The target is the nucleoid-associated protein YbaB from Pseudonocardia.

Target sequence: MERPHTSAVPPAGTWLEEYRERVEQIRARAEAARARIATVTATARTRDGAVVVTVDQSGHLTGLSIGVRADDMPRARLAETVLRLAGEAAADVAGQVEKIMEPLISGAGR

Starting minibinder: MFIDYLFWYKFIIANIKRMSKEEFEVFVEVLENEMRKNEPDISEEEIEKVRKKLEKAYKKAHR

Computed backbone of the complex, before any changes:
Amino acid sequence: MERPHTSAVPPAGTWLEEYRERVEQIRARAEAARARIATVTATARTRDGAVVVTVDQSGHLTGLSIGVRADDMPRARLAETVLRLAGEAAADVAGQVEKIMEPLISGAGR
Amino acid sequence: MFIDYLFWYKFIIANIKRMSKEEFEVFVEVLENEMRKNEPDISEEEIEKVRKKLEKAYKKAHR
């Protein structure tokens, strides 16, 4: 629809237009955050890289790599290591998601 | 598949004190849309109960 034209006085509804614009900007930021979260992953590894774990945004395990440097690792220690790395990767995902979501609130640290 | 509506619910609750009225309305709308999308069997009555709960929490937080 065409805007009311040319008057030196702003059209009726300027306050409502500003409100709708703020709401739409909030909505756009929420959608962008949602899209970014959908691609979040995290990887955790042992110091020597012998065991590497990758998780998705839900914390589900999507990758597990056990290299030759783990050959001497007892099975119980390997299992414990995988669980620890999965926990670390999940915490990393949570941190990344928190950073994505924090700016959505106008007062959140700026 | 990420469970988006529980995530949005928790986000709203965690930030409710510093959330403006406009922000609250938008994020509740996002939550409602995620509920409809991710729970095909959910009724509008159930969605309304969640909205009422969040509105009560917002009012309490902004007293």

Every structure and effect described here comes from computational prediction, not from measurement.

## Variant 1: F2A

F2 sits in the binder's N-terminal loop and only grazes target S58. Carrying F2A, the binder is predicted to bind about as before. Alanine grazes the same serine, and binder I3 picks up a contact with target I37. The ring probably contributes little here, and the starting sequence remains the best design so far.

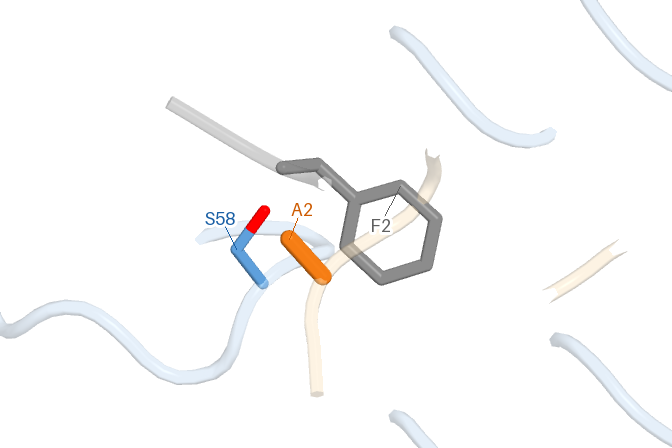
F2A near target S58, with the old side chain in gray, the new one in orange and the target in blue. These views use one predicted model apiece and draw its polar contacts as dashes; a bond that most other predictions lack is treated as absent in the text.

## Variant 2: F11P

F11, in binder helix 1, rests against target M101, L104 and I105. The predicted effect of F11P on binding is unfavorable. The proline finds no stable contact, and the binder docks differently. Losing a large ring from a hydrophobic patch is a likely cost, and in this sequence nothing appears to make up for it.

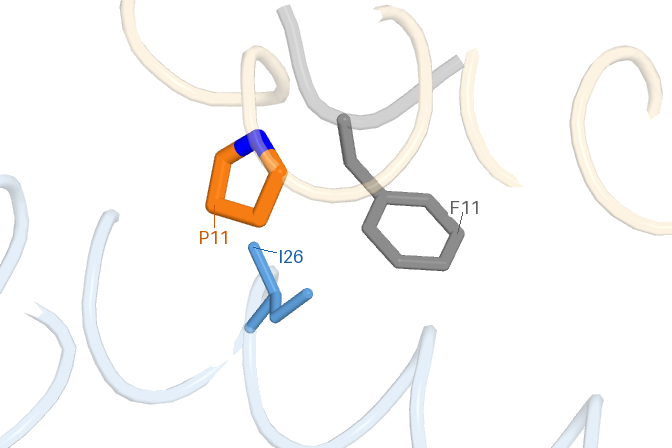
F11P with target I26, the old binder overlaid on the variant's pose.

## Variant 3: M19W

Binder M19 lies in the loop between helices 1 and 2, touching target I105. With M19W, the binder is expected to bind far less avidly. No reliable docking arrangement emerges, so there are no new contacts to interpret. One possibility is that a rigid indole cannot fit where the flexible methionine does.

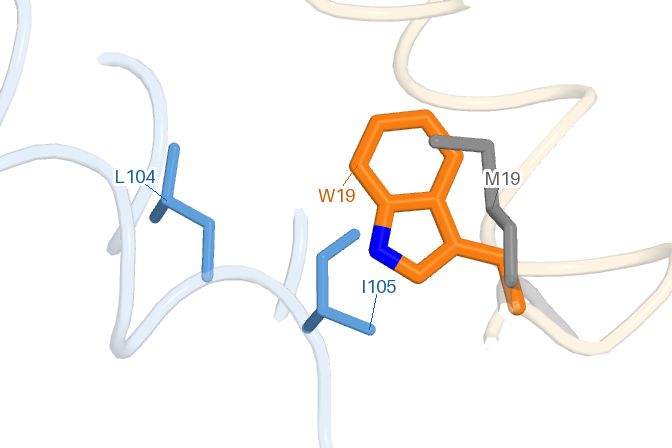
M19W overlaid on the earlier pose, beside target L104 and I105.

## Variant 4: E22F

E22, in binder helix 2, forms a salt bridge with target R22 and leans on target Y19 and V23. Given E22F, the binder is modelled as binding much less readily. The ring reaches target Y19, R22, V23 and I26, but the salt bridge is gone. Binder E23 also loses target I26, and binder V26 loses target R27. Extra hydrophobic surface seems a poor trade for the charge pair.

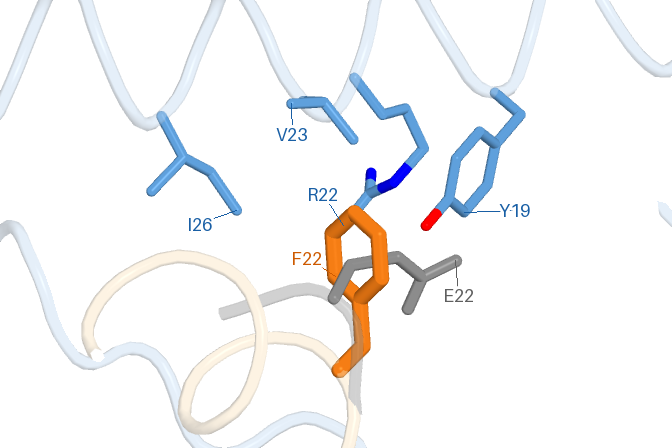
E22F among target Y19, R22, V23 and I26.

## Variant 5: E22H

This mutation gives histidine the place of the same binder glutamate, the partner of target R22. The computed verdict on E22H: strongly unfavorable. The binder has no convincing placement on the target. Histidine is polar but mostly neutral, which suggests that polarity alone cannot stand in for a negative charge opposite the arginine.

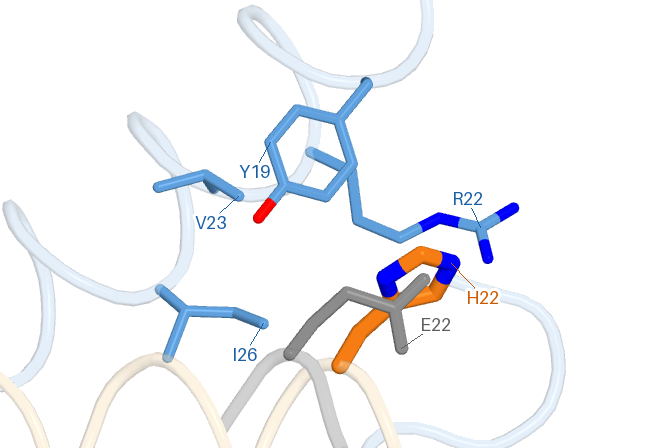
E22H with target Y19, R22, V23 and I26.

## Variant 6: E23L

Next along binder helix 2, E23 touches target I26 and I105. With E23L, the prediction is that the binder binds less avidly. Leucine keeps only I105. Binder R18 gains a salt bridge to target E102, but binder W8 and F11 both lose target L104, and binder E22 loses target V23. Despite the hydrophobic neighbors, a purely greasy side chain apparently seats the binder less well.

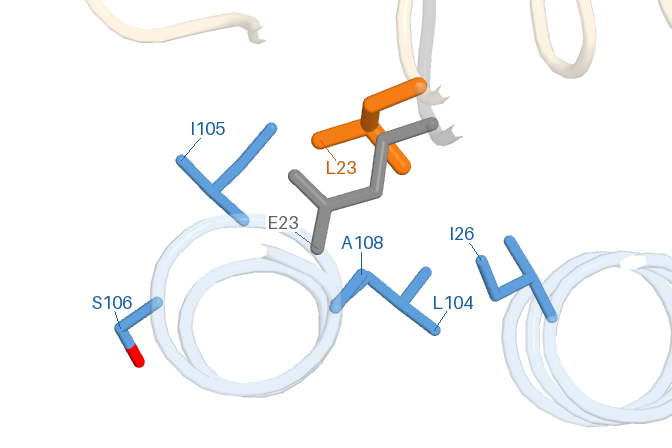
E23L near target I26, L104, I105, S106 and A108.

## Variant 7: N15I

N15, in binder helix 1, lies against target I105. Once it carries N15I, the binder is predicted to bind far less readily, and its position on the target becomes uncertain. Pairing two isoleucines looks reasonable on paper, but the branched shape may fit badly, or the asparagine amide may have a role that the contacts don't reveal.

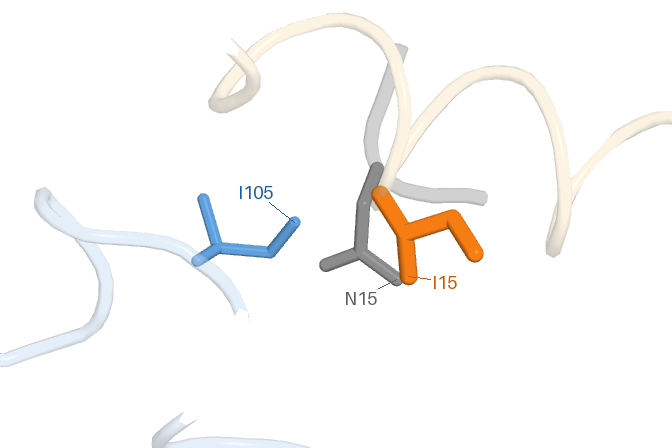
N15I overlaid on the earlier pose, beside target I105.

## Variant 8: N15D

Aspartate keeps nearly the shape of binder N15, next to target I105, while adding a negative charge. For binding, N15D is computed to be very unfavorable. Again there is no trustworthy complex to inspect. Burying a carboxylate against a hydrophobic residue is usually costly, and together with N15I this suggests a preference for a small, neutral, polar side chain.

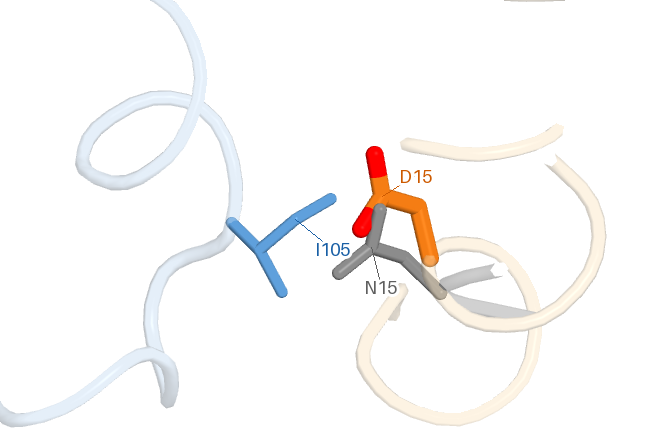
N15D overlaid on the earlier pose, beside target I105.

## Variant 9: R18W

R18, at the end of binder helix 1, contacts target I105 and A108. With R18W, the binder is expected to hold the target much less avidly. Tryptophan instead touches G107 and R110, at the target's C-terminal tip. The broad ring may be unable to lie along target I105 the way the slender arginine does, and it also gives up the charge.

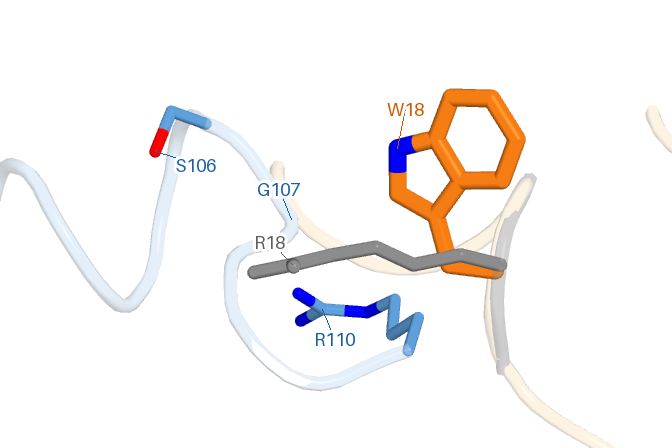
R18W with target S106, G107 and R110, the old binder overlaid on the variant's pose.

## Variant 10: K37W

K37, in binder helix 2, puts a positive charge close to target R34. Bearing K37W, the binder is modelled as binding much as before. Tryptophan makes no lasting contact, while binder E23 adds one with target S106. Removing the like charge brings no clear benefit, so any repulsion is probably mild. The starting sequence is still the best design so far.

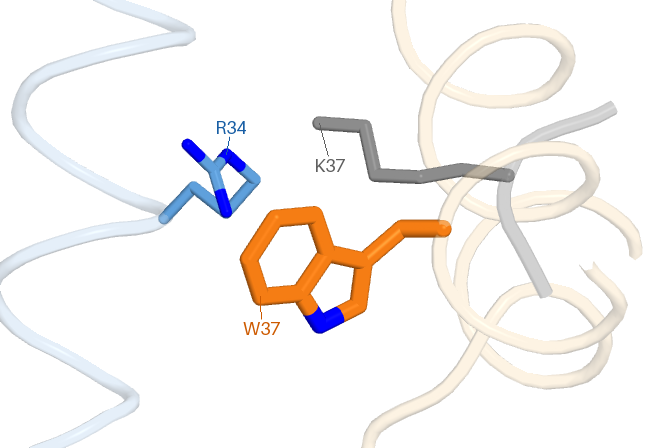
K37W and target R34.

## Variant 11: E23Q

Binder E23, against target I26 and I105, now trades its carboxylate for an amide. The prediction for E23Q against this target: favorable. Glutamine still touches target I26 and forms hydrogen bonds to the backbone of target L104 and I105. Its amide can donate to carbonyl oxygens, which are often free near a helix end, whereas charged glutamate and leucine cannot.

Those bonds probably outweigh the lost contacts of binder E22 with target V23 and binder F27 with target I105. E23Q is carried forward in the best design so far.

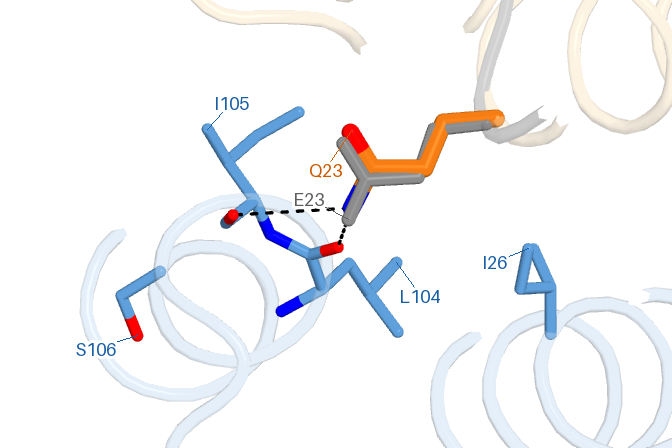
E23Q near target I26, L104, I105 and S106.

## Variant 12: E22Q

The same swap is now made at binder E22, which touches target Y19 and pairs with target R22. With E22Q, the binder is predicted to bind less avidly. Glutamine contacts both residues but cannot form the salt bridge, and binder F27 regaining target I105 does not compensate. Since the shape hardly changes, this is the cleanest hint that position 22 needs its charge.

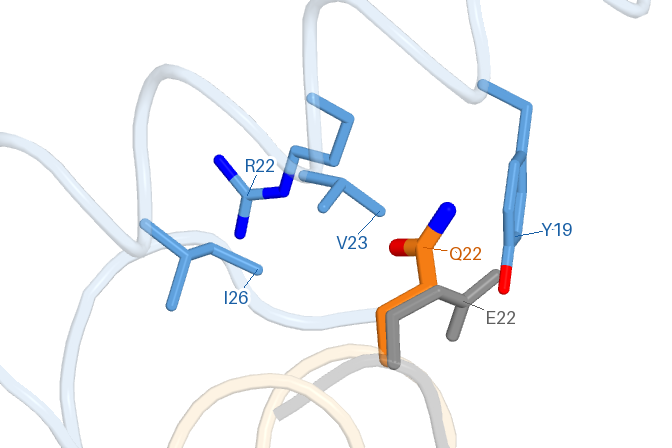
E22Q among target Y19, R22, V23 and I26.

## Variant 13: F11G

This mutation removes the whole side chain of binder F11, which covers target M101, L104 and I105. Carrying F11G, the binder is expected to bind far less readily. Glycine merely brushes M101, and the binder shifts. Its F7 moves from target I37 and M101 to V93 and A94, its W8 gains target A33, and its R18 loses target I105. An uncovered hydrophobic patch and a floppier helix could both contribute.

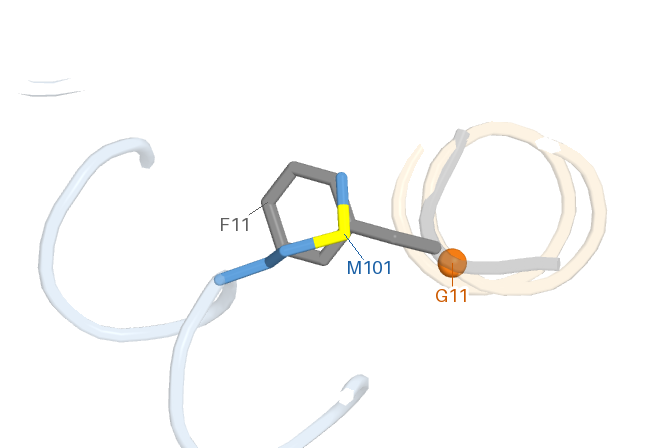
F11G with target M101, the old binder overlaid on the variant's pose.

## Variant 14: Q23W

Binder Q23 touches target I26 and hydrogen bonds to the backbone of target L104 and I105. The modelled effect of Q23W is unfavorable. Tryptophan spreads over target I26, R29, L104, G107 and A108 and bonds to the G107 backbone. New backbone hydrogen bonds also join binder R18 to target G109 and binder S20 to target A108.

However, the glutamine's bonds are gone, and binder F11, M19 and F27 lose target L104, I105 and I26, respectively. Gripping the target's tail seems to be worth less than the central packing it displaces.

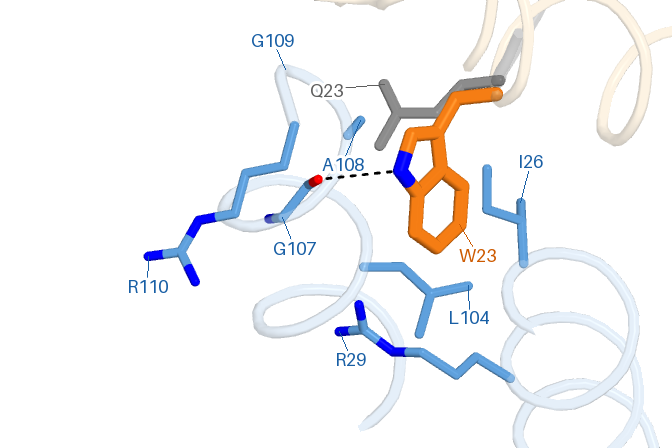
Q23W with target I26, R29, L104 and G107 through R110.

## Variant 15: F7W

F7, in the loop before binder helix 1, nestles against target I37, V97 and M101. With F7W, the computed result is a binder that binds less avidly. Tryptophan keeps V97 and reaches target A94 but leaves I37 and M101. Binder F27 gains target A30, while binder Q23 loses its bond to target I105. The larger ring may be too bulky for the spot.

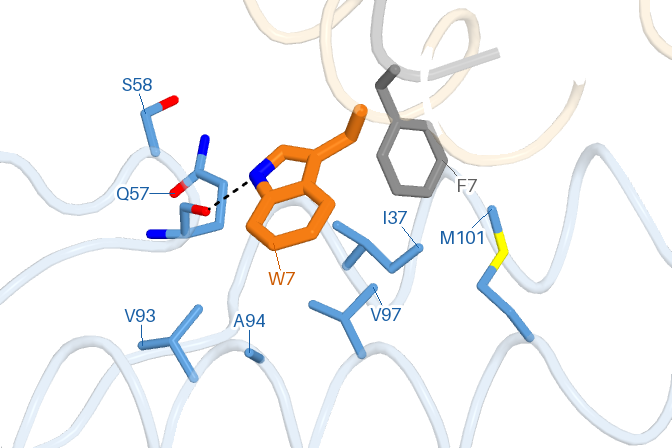
F7W near target I37, A94, V97 and M101.

## Variant 16: F11P with Q23

Proline again replaces binder F11 over target M101, L104 and I105, this time with E23Q present. Given F11P, the binder is now predicted to bind more readily. The pose shifts, and P11 settles against target V97 and M101. Binder F7 leaves those residues for target R34 and A38, binder F2 meets target H60, and binder Q23 loses its bond to target I105.

The two F11P variants differ only at position 23, so the effect depends on that residue. Perhaps glutamine anchors helix 2 while the N-terminal region resettles. Proline is often tolerated near the start of a helix and, unlike glycine, offers a compact hydrophobic surface. F11P joins E23Q in the best design so far.

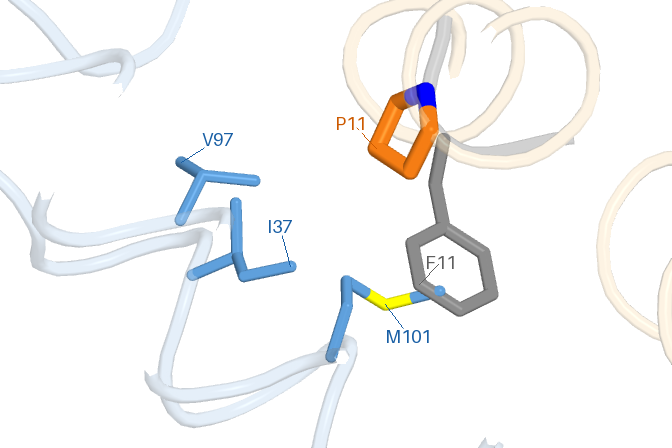
F11P with target I37, V97 and M101, the old binder overlaid on the variant's pose.

## Variant 17: R18M

In the current pose, binder R18 forms a salt bridge with target E102 and lies along target I105. The prediction for R18M: strongly unfavorable. No dependable binding mode appears. Methionine is long and flexible but uncharged, so the lost ion pair is a plausible cause. It may not be the whole story, since R18W is also costly in a design without that bridge.

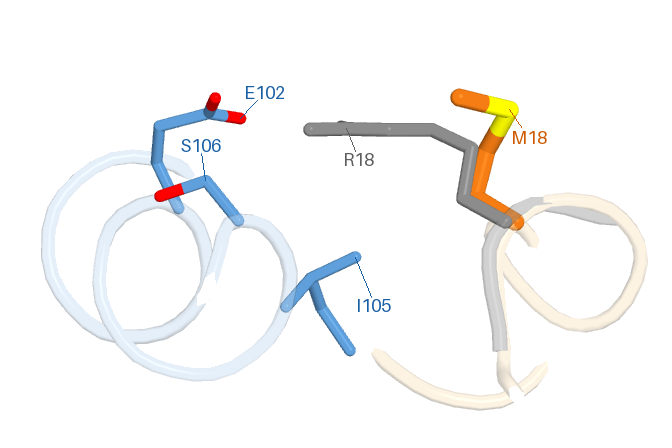
R18M overlaid on the earlier pose, beside target E102, I105 and S106.

## Variant 18: F7P

Binder loop residue F7 now contacts target R34, I37, A38 and Q57. With F7P, the binder is expected to bind more avidly. Proline keeps only A38 and Q57, but its neighbors engage the target's loop. The backbone of binder D4 hydrogen bonds to target S58, binder K10 touches that serine, and binder Y5 replaces F2 on target H60. Binder F27 loses target M101.

Proline probably stiffens the binder's loop in a shape that suits these contacts. F7P is added to the best design so far.

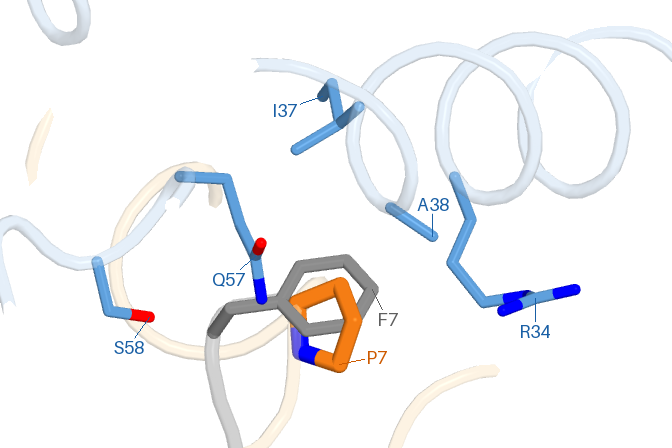
F7P among target R34, I37, A38, Q57 and S58.

## Variant 19: Q23Y

With both prolines in place, binder Q23 once more bonds to the backbone of both target L104 and I105. For binding, Q23Y is computed to be highly unfavorable. Tyrosine touches target I26, L104 and A108 without those hydrogen bonds, and binder F27 loses target I26. As with tryptophan, an aromatic ring seems to sacrifice well-placed polar bonds and disturb the packing next door.

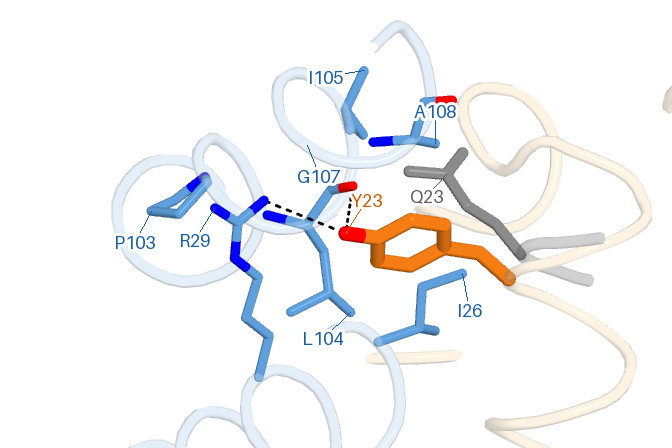
Q23Y near target I26, L104, I105 and A108.

## The final design

The best design overall combines E23Q, F11P and F7P. It is predicted to bind far better than the start, with a confidently modelled interface.

Final sequence: MFIDYLPWYKPIIANIKRMSKEQFEVFVEVLENEMRKNEPDISEEEIEKVRKKLEKAYKKAHR

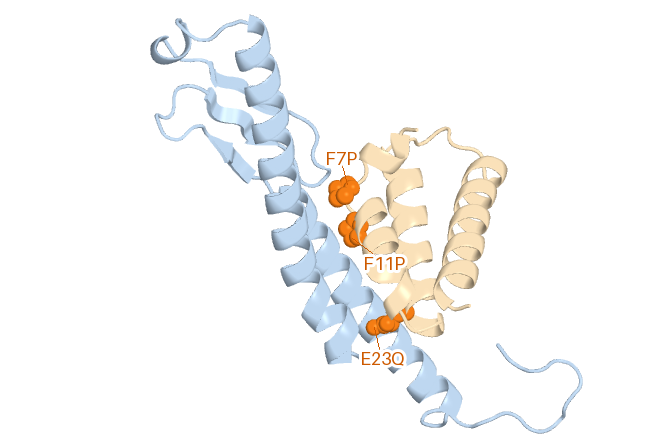
The final complex, with the target in pale blue, the binder in pale orange and the side chains that differ from the start as orange spheres.

## What this target wants

The predictions favor a hydrophobic center over target I26, A30, I37, V97, M101, L104 and I105, supplied by binder W8, P11, V26 and F27. Beside it they favor neutral amides, with binder N15 against target M101 and I105 and binder Q23 bonding to the backbone of target L104 and I105. Proline is favored at binder position 11 once Q23 is present, and then at position 7, where the surrounding residues meet target S58 and H60.

Around that center, the modelled interface pairs opposite charges: binder E22 with target R22, and binder R18 with target E102. Binder E29 and E34 likewise pair with target R27 and R34, although no variant tests them, or binder W8, V26 and F27.

The predictions argue against neutralizing binder E22 or R18, putting isoleucine or aspartate at 15, or leaving glycine at 11. They also disfavor tryptophan at 7 or 19, and leucine or a large aromatic at 23. On this surface, they reward matched charges and well-placed hydrogen bonds over added bulk.